The target is a cyanovirin-N domain-containing protein from the leotiomyceta group of fungi. The binding site spans loops, strands and short helical segments and is rich in acidic side chains. A 94-residue minibinder meets it with two helices, helix 1 and helix 2.

Target sequence: MQPPNMSFRQSASNIRVDDGHILRASIKNDDGDWVDSEIDLNTFIGNNNGRFEWGGENYSHSAEDISFRMEGENEETPVLRARLRDVDGNPHDADINLDERVGNDNGNFVFGEH

Starting binder sequence: SERRARRRARLQRRLRRLHLARERIARNYARYQAEVAENRAGLAQVPPGSEEAQKFQFRLDLAQLALPSSLGRYIRYTPQINRQIAEVQRKLAE

Structure prediction before any mutation:
């Protein structure tokens, strides 16, 4: 089942990941105003044995070649990619769709806890 | 009013997120503490220099490297989250 590609994406522009872990964008608040917002992905994304893990932490501490881009046919999917080391030290290509759990609450990035 | 109802719903969502975030941060710290304890126990039960000992030692080293940053996050953010919870609770009581 395809998830909706609309959590923060429809209300965001200039989306980027700085320093390998800081998600930044201009996002629209409930009043319709654009505000600059950021969230540290290391506070809720981890590395579980070479795979990205929602609800973990500090994925960037065991990652190489971290990149972010809008992917998909219409460049609609905000994908974070990296080579993540597993528990034996071996790197794995990994990716995660930030739209799965990152949202916009009145102009603030939020992590969808669960 | 509709505006007041939307504000209250937003505050309730934020409160739930704050409780879950506090739980997540504590759980991540506890996870690394448990990983240290588990791998130390495993290491004590196998012959020194064995393949099993090398695997336990590597995983212990990984957990020990991760633990200071996880503790730091727990110490830094738990008081901030507690203050924000109290603030949101006051607003909801008004």
């Amino acid at each position: 089942m395809q998830p909706p590609n609309m959590s923060f994406r429809q209300s965001a522009s200039n989306i980027r990941v700085d320093d390998g872990h800081i998600l930044r964008a201009s996002i629209k608040n409930d009043d319709g105003d654009w505000v600059d917002s950021e969230i540290d992905l290391n506070t809720f994304i981890g590395n579980n044995n070479g795979r990205f893990e929602w609800g973990g932490e500090n994925y960037s501490h065991s990652a190489e070649d971290i990149s972010f881009r809008m992917e998909g046919e219409n460049e609609e999917t905000p994908v974070l990619r990296a080579r993540l080391r597993d528990v034996d030290g071996n790197p794995h290509d990994a990716d995660i769709n930030l739209d799965e759990r990152v949202g916009n609450d009145n102009g603030n990035f939020v992590f969808g806890e669960h | 009013s509709e505006r007041r109802a939307r504000r209250r719903a937003r505050l309730q969502r934020r409160l739930r997120r704050l409780h879950l975030a506090r739980e997540r941060i504590a759980r991540n710290y506890a996870r690394y503490q448990a990983e240290v304890a588990e791998n130390r126990a495993g290491l004590a039960q196998v012959p020194p220099g064995s393949e099993e000992a090398q695997k336990f030692q590597f995983r212990l080293d990984l957990a020990q490297l991760a633990l200071p940053s996880s503790l730091g996050r727990y110490i830094r953010y738990t008081p901030q989250i507690n203050r924000q919870i109290a603030e949101v609770q006051r607003k909801l009581a008004e």

All structures and binding effects described here are computational estimates that await experimental testing.

In the starting model, helix 1 pairs Arg10, Arg17, Arg24 and Arg31 with target Asp30, Asp105, Glu113 and Glu53, respectively. Helix 2 lies against the target's Val87–Gly89 stretch and reaches Thr43, Glu57 and Asn58.

## Trial 1: F58Y

F58Y ranks better than the starting design and becomes the running best. Like the phenylalanine, the tyrosine on helix 2 rests against target Val87, Asp88 and Gly89, while binder Arg24 loses its contact with target Phe44. These contacts do not explain the gain.

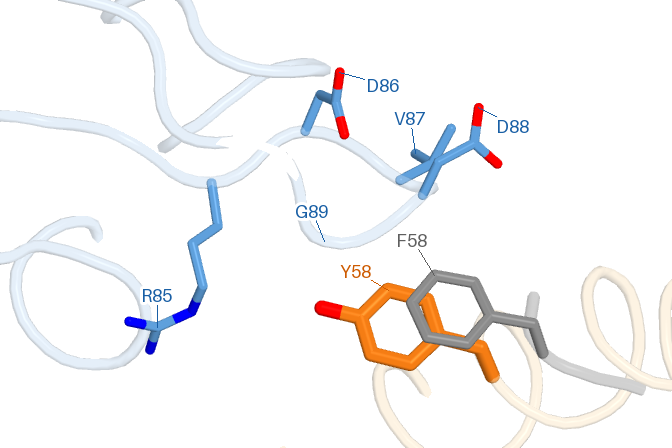
F58Y beside target Arg85 to Gly89, with the old side chain in gray, the new one in orange and target residues in blue. Throughout, dashed lines are the polar contacts of just the one model drawn; the text follows the consensus of the predictions, so the two can differ.

## Trial 2: R31H

R31H is predicted to be very harmful. Arg31 on helix 1 forms a salt bridge with target Glu53, and the variant cannot be placed reliably on the target. Histidine, shorter and mostly uncharged, probably cannot maintain that pairing.

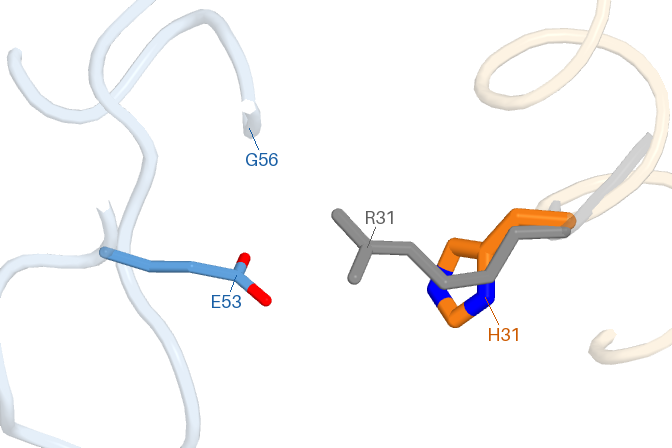
R31H overlaid on the earlier design's pose, with target Glu53 and Gly56.

## Trial 3: R24M

With R24M, the binder is predicted to bind more weakly. Methionine keeps this helix 1 position packed against target Gly55 and Phe111 and adds Phe44, but gives up the salt bridge to Glu113 and the hydrogen bond to the Thr43 backbone. Binder Leu20 also loses touch with Glu113. Packing alone appears not to replace arginine's polar interactions.

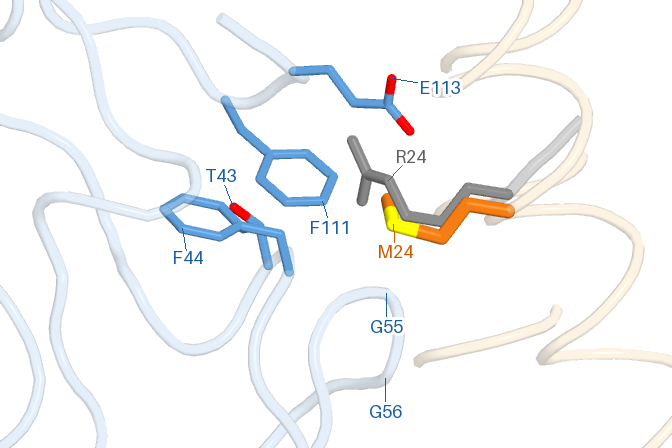
R24M among target Thr43, Phe44, Gly55, Phe111 and Glu113.

## Trial 4: R24S, K55T, Y58I

Together, R24S, K55T and Y58I rank far worse, and no dependable binding pose emerges. Serine is probably too short to make Arg24's contacts. However, helix 2 also loses the ring lying on target Val87–Gly89 and a lysine that grazes Asp88, so no single mutation can be blamed.

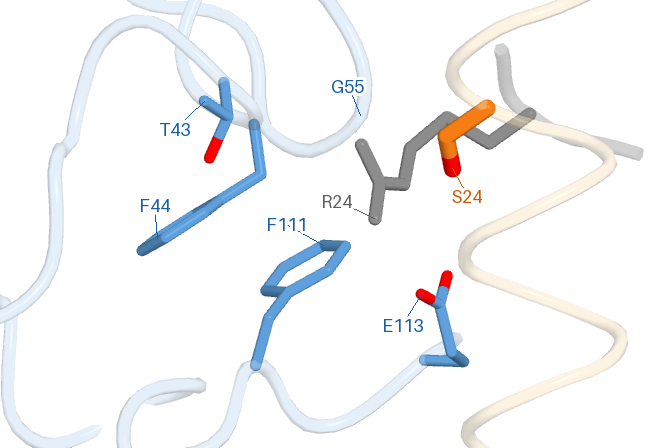
R24S overlaid on the earlier design's pose, with target Thr43, Phe44, Gly55, Phe111 and Glu113.

## Trial 5: R73K

R73K on helix 2 ranks worse. Lysine preserves the packing against target Thr43 and the hydrogen bond to Asn58, but not the salt bridge to Glu57. Losing that interaction with nothing gained in return is a likely cause.

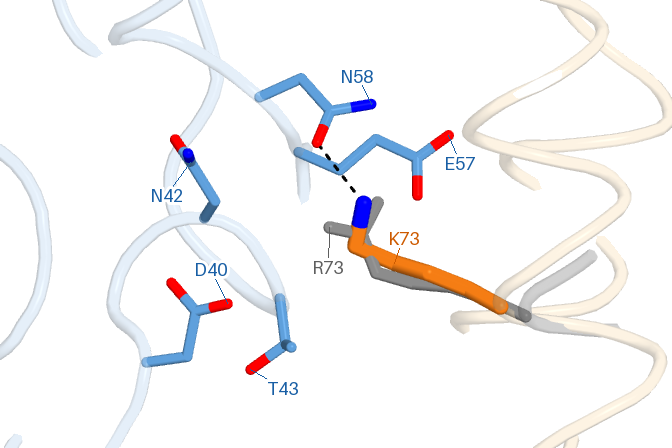
R73K near target Thr43, Glu57 and Asn58.

## Trial 6: L62Y

L62Y is predicted to be harmful. The leucine on helix 2 just brushes target Asp86, and the tyrosine has only a glancing contact with target Ser62. The larger ring finds no firm partner, though such light contacts leave the decline unexplained.

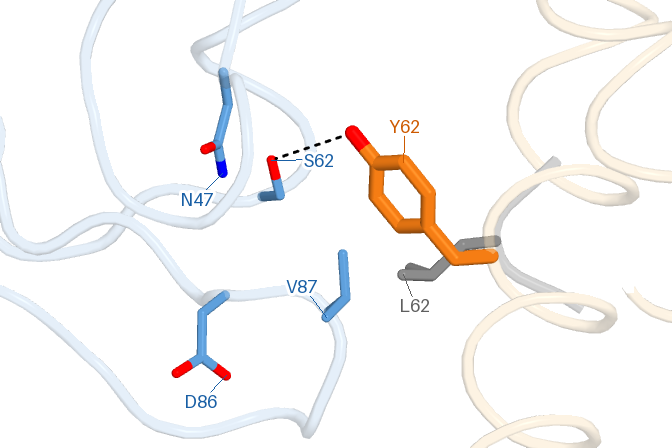
L62Y with target Asn47, Ser62, Asp86 and Val87.

## Trial 7: R17K

The R17K variant ranks far worse. Arg17 on helix 1 pairs with target Asp105 and lies against Val110, whereas with lysine the binder's placement becomes uncertain. Because the charge is conserved, arginine's reach or its flat guanidinium group seems to matter.

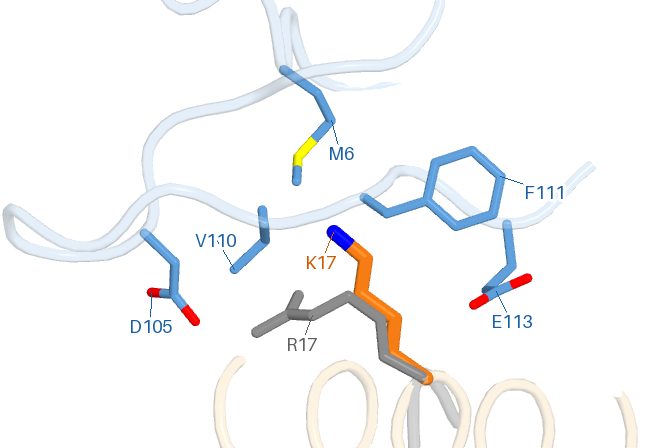
R17K overlaid on the earlier design's pose, near target Asp105, Val110 and Phe111.

## Trial 8: R27H

R27H is predicted to weaken binding. Arg27 on helix 1 only skims target Gly55, and histidine makes no lasting contact. Nearby, binder Arg24 gains packing against target Phe44, but both it and Leu20 lose their interactions with target Glu113, suggesting an indirect cost.

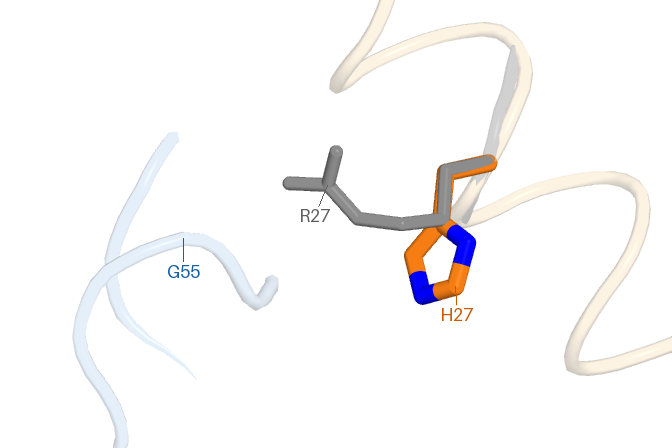
R27H beside target Gly55.

## Trial 9: L20P, N28G, R31T

The combination of L20P, N28G and R31T ranks far worse and yields no trustworthy pose. In the running best, Leu20 touches target Glu113, Asn28 hydrogen-bonds to the Gly55 backbone and packs against Gly56 and Glu57, and Arg31 pairs with Glu53. Besides removing these side chains, the mutations may destabilize helix 1 through proline and glycine. Their effects cannot be separated.

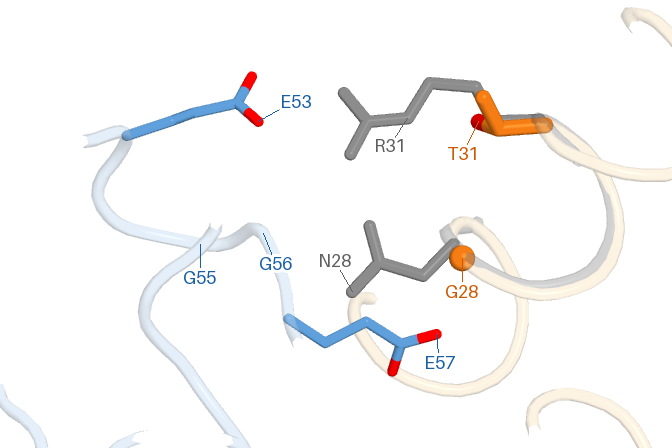
N28G and R31T overlaid on the earlier design's pose, with target Glu53, Gly55, Gly56 and Glu57.

## Trial 10: Y58M, R73N, Y77R

With Y58M, R73N and Y77R on helix 2, the binder is predicted to bind more tightly, and all three are carried forward. Met58 retains only the contact with target Asp88, and Asn73 trades the arginine's contacts for a hydrogen bond to Glu57. Arg77 takes over packing against target Thr43, where Tyr77 had no stable contact.

On helix 1, Arg13 gains a salt bridge to target Asp105, and Arg10 and Arg24 gain packing against Asn106 and Phe44, respectively. Binder Arg59 and Ser69 lose their links to target Asp88 and Asn58. The benefit can be assigned only to the set.

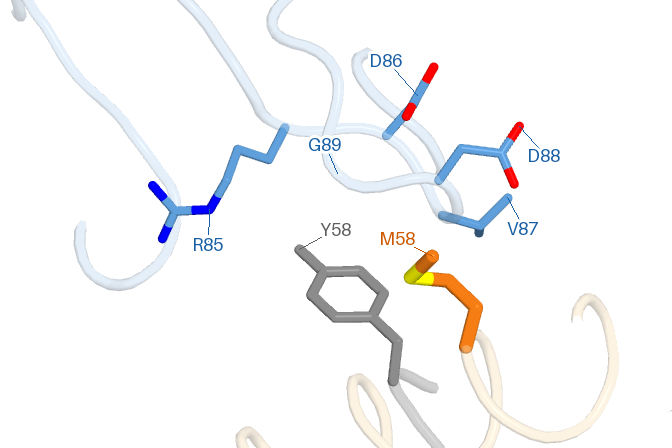
Y58M beside target Arg85 to Gly89.

## Trial 11: R16Y, N73T, R77Y

R16Y, N73T and R77Y are jointly predicted to be harmless, with no real gain, and are not kept. Unlike the arginine, Tyr16 on helix 1 packs against target Met1, Gln2 and Pro3. Thr73 loses the hydrogen bond to target Glu57, while Tyr77 stays against Thr43. Binder Arg13, Arg24 and Ser69 add contacts with target Pro3, Glu113 and His61, respectively, so gains and losses may cancel.

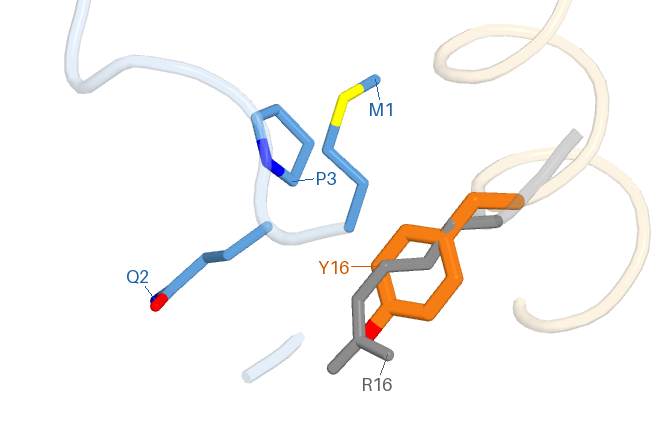
R16Y with target Met1, Gln2 and Pro3.

## Trial 12: R77Q

R77Q ranks about the same, and Arg77 stays. Glutamine only grazes target Thr43, against which arginine packs, suggesting that this packing contributes little here.

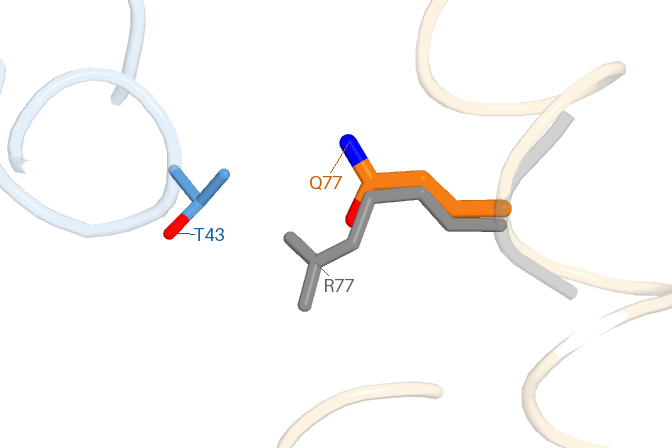
R77Q beside target Thr43.

## Trial 13: L20K

L20K leaves predicted binding essentially unchanged and is not adopted. Both side chains lie against target Glu113. Lysine forms no salt bridge there, which may be why the added charge brings no benefit.

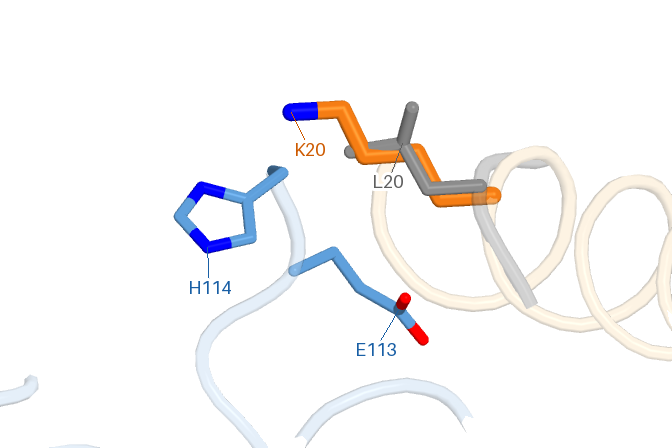
L20K near target Glu113 and His114.

## Trial 14: S70H

S70H is predicted to be helpful and joins the running best. Histidine on helix 2 keeps serine's hydrogen bond to target Glu57 and also packs against that residue. Binder Ser69 and Asn73 gain hydrogen bonds to target Asn58, and Arg59 recovers its salt bridge to Asp88. This richer polar network plausibly outweighs the packing lost between binder Asn28 and target Gly56 and Glu57, and between binder Leu62 and target Val87.

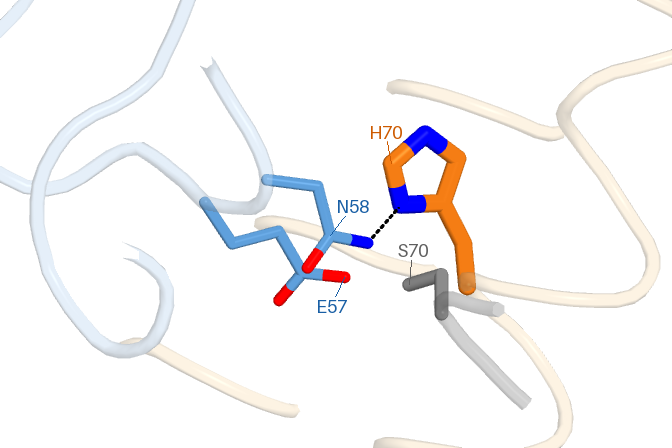
S70H with target Glu57 and Asn58.

## Trial 15: A66D

A66D ranks about level with the running best and is not retained. Ala66 on helix 2 has no persistent target contact, whereas aspartate forms a salt bridge with target Arg85. The cost of stripping water from the charges may offset their attraction.

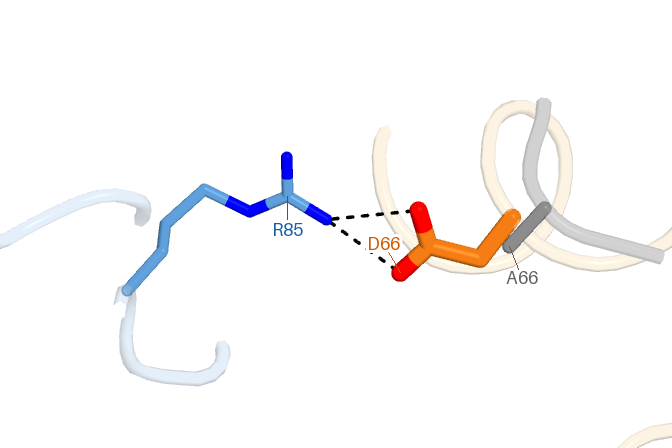
A66D beside target Arg85.

## Trial 16: I25L

I25L is predicted to be highly harmful, leaving the binder without a reliable pose. Ile25 on helix 1 makes no consistent target contact, so the interface offers no explanation. Its shape may matter for packing within the binder.

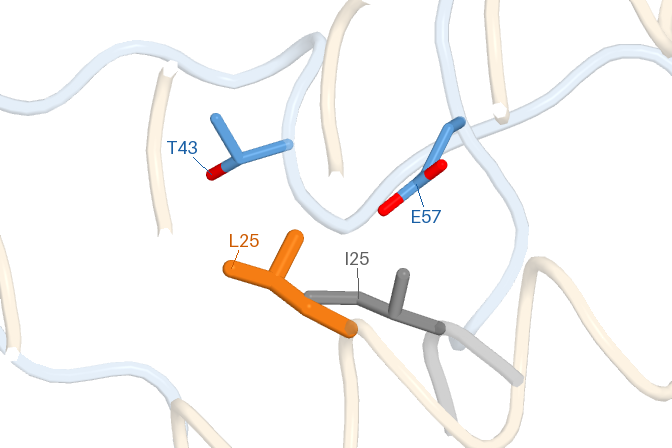
I25L with target Thr43 and Glu57.

## Trial 17: R17Q

The R17Q variant is predicted to bind far more weakly, and its pose is uncertain. Arg17 packs against target Asp105 and Val110, and neutral glutamine cannot reproduce its salt bridge to Asp105. Taken with R17K, this suggests a need for arginine itself.

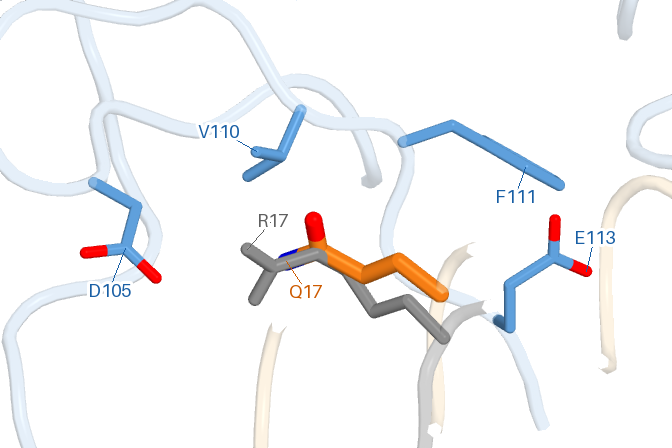
R17Q overlaid on the earlier design's pose, with target Asp105, Val110, Phe111 and Glu113.

## Trial 18: H19Q, R31K, H70S

Combined, H19Q, R31K and H70S rank worse. Position 19 has no stable target contact before or after, and Lys31 keeps the salt bridge to target Glu53. Ser70 still hydrogen-bonds to Glu57 but no longer packs against it. Binder Asn28 and Leu62 recover their earlier packing, while Arg59, Ser69 and Arg77 lose polar links to target Asp88, Asn58 and the Thr43 backbone, respectively. This largely reverses trial 14, implicating H70S, although the other mutations may contribute.

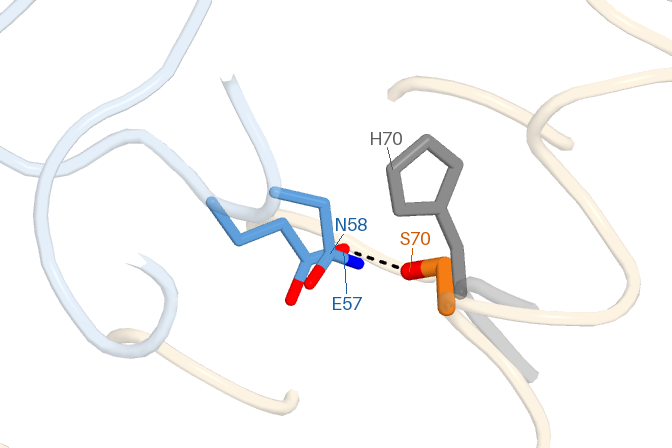
H70S with target Glu57 and Asn58.

## The final design

The best design overall comes from trial 14. It carries F58M, S70H, R73N and Y77R relative to the start, ranks far better than the start, and has a confidently predicted interface.

Final binder sequence: SERRARRRARLQRRLRRLHLARERIARNYARYQAEVAENRAGLAQVPPGSEEAQKFQMRLDLAQLALPSHLGNYIRRTPQINRQIAEVQRKLAE

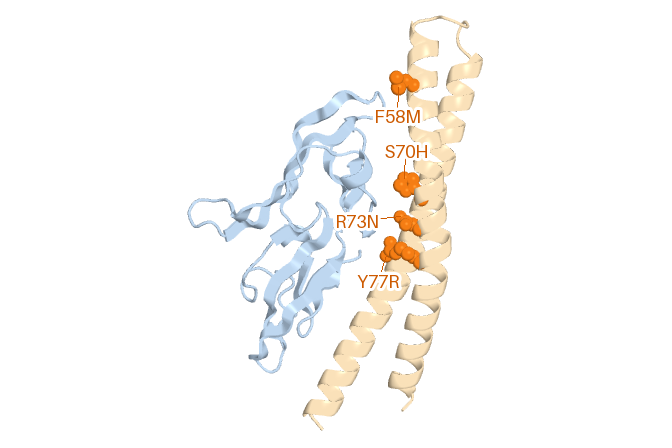
The final complex, with the target in pale blue, the binder in pale orange and side chains that differ from the start as orange spheres.

## What the target wants

The predictions favor long, positively charged side chains on helix 1: Arg17 against target Asp105 and Val110, Arg24 linking Glu113 to the Thr43 backbone beside Phe44 and Phe111, and Arg31 at Glu53. Lysine preserves the salt bridge at binder position 31, though it is never tested alone, and is a poor substitute at 17.

On helix 2, they favor hydrogen-bonding side chains around target Glu57 and Asn58, especially His70, which also packs, supported by Ser69 and Asn73. Binder Arg59 adds a salt bridge to target Asp88. Binder positions 20, 66 and 77 tolerate the single mutations tried, and an extra contact does not guarantee a gain.

The predictions disfavor replacing the binder's arginines at 17, 24 or 31 with neutral residues, placing tyrosine at 62, and changing Ile25 to leucine or Arg27 to histidine, even though those last two positions have little direct contact with the target.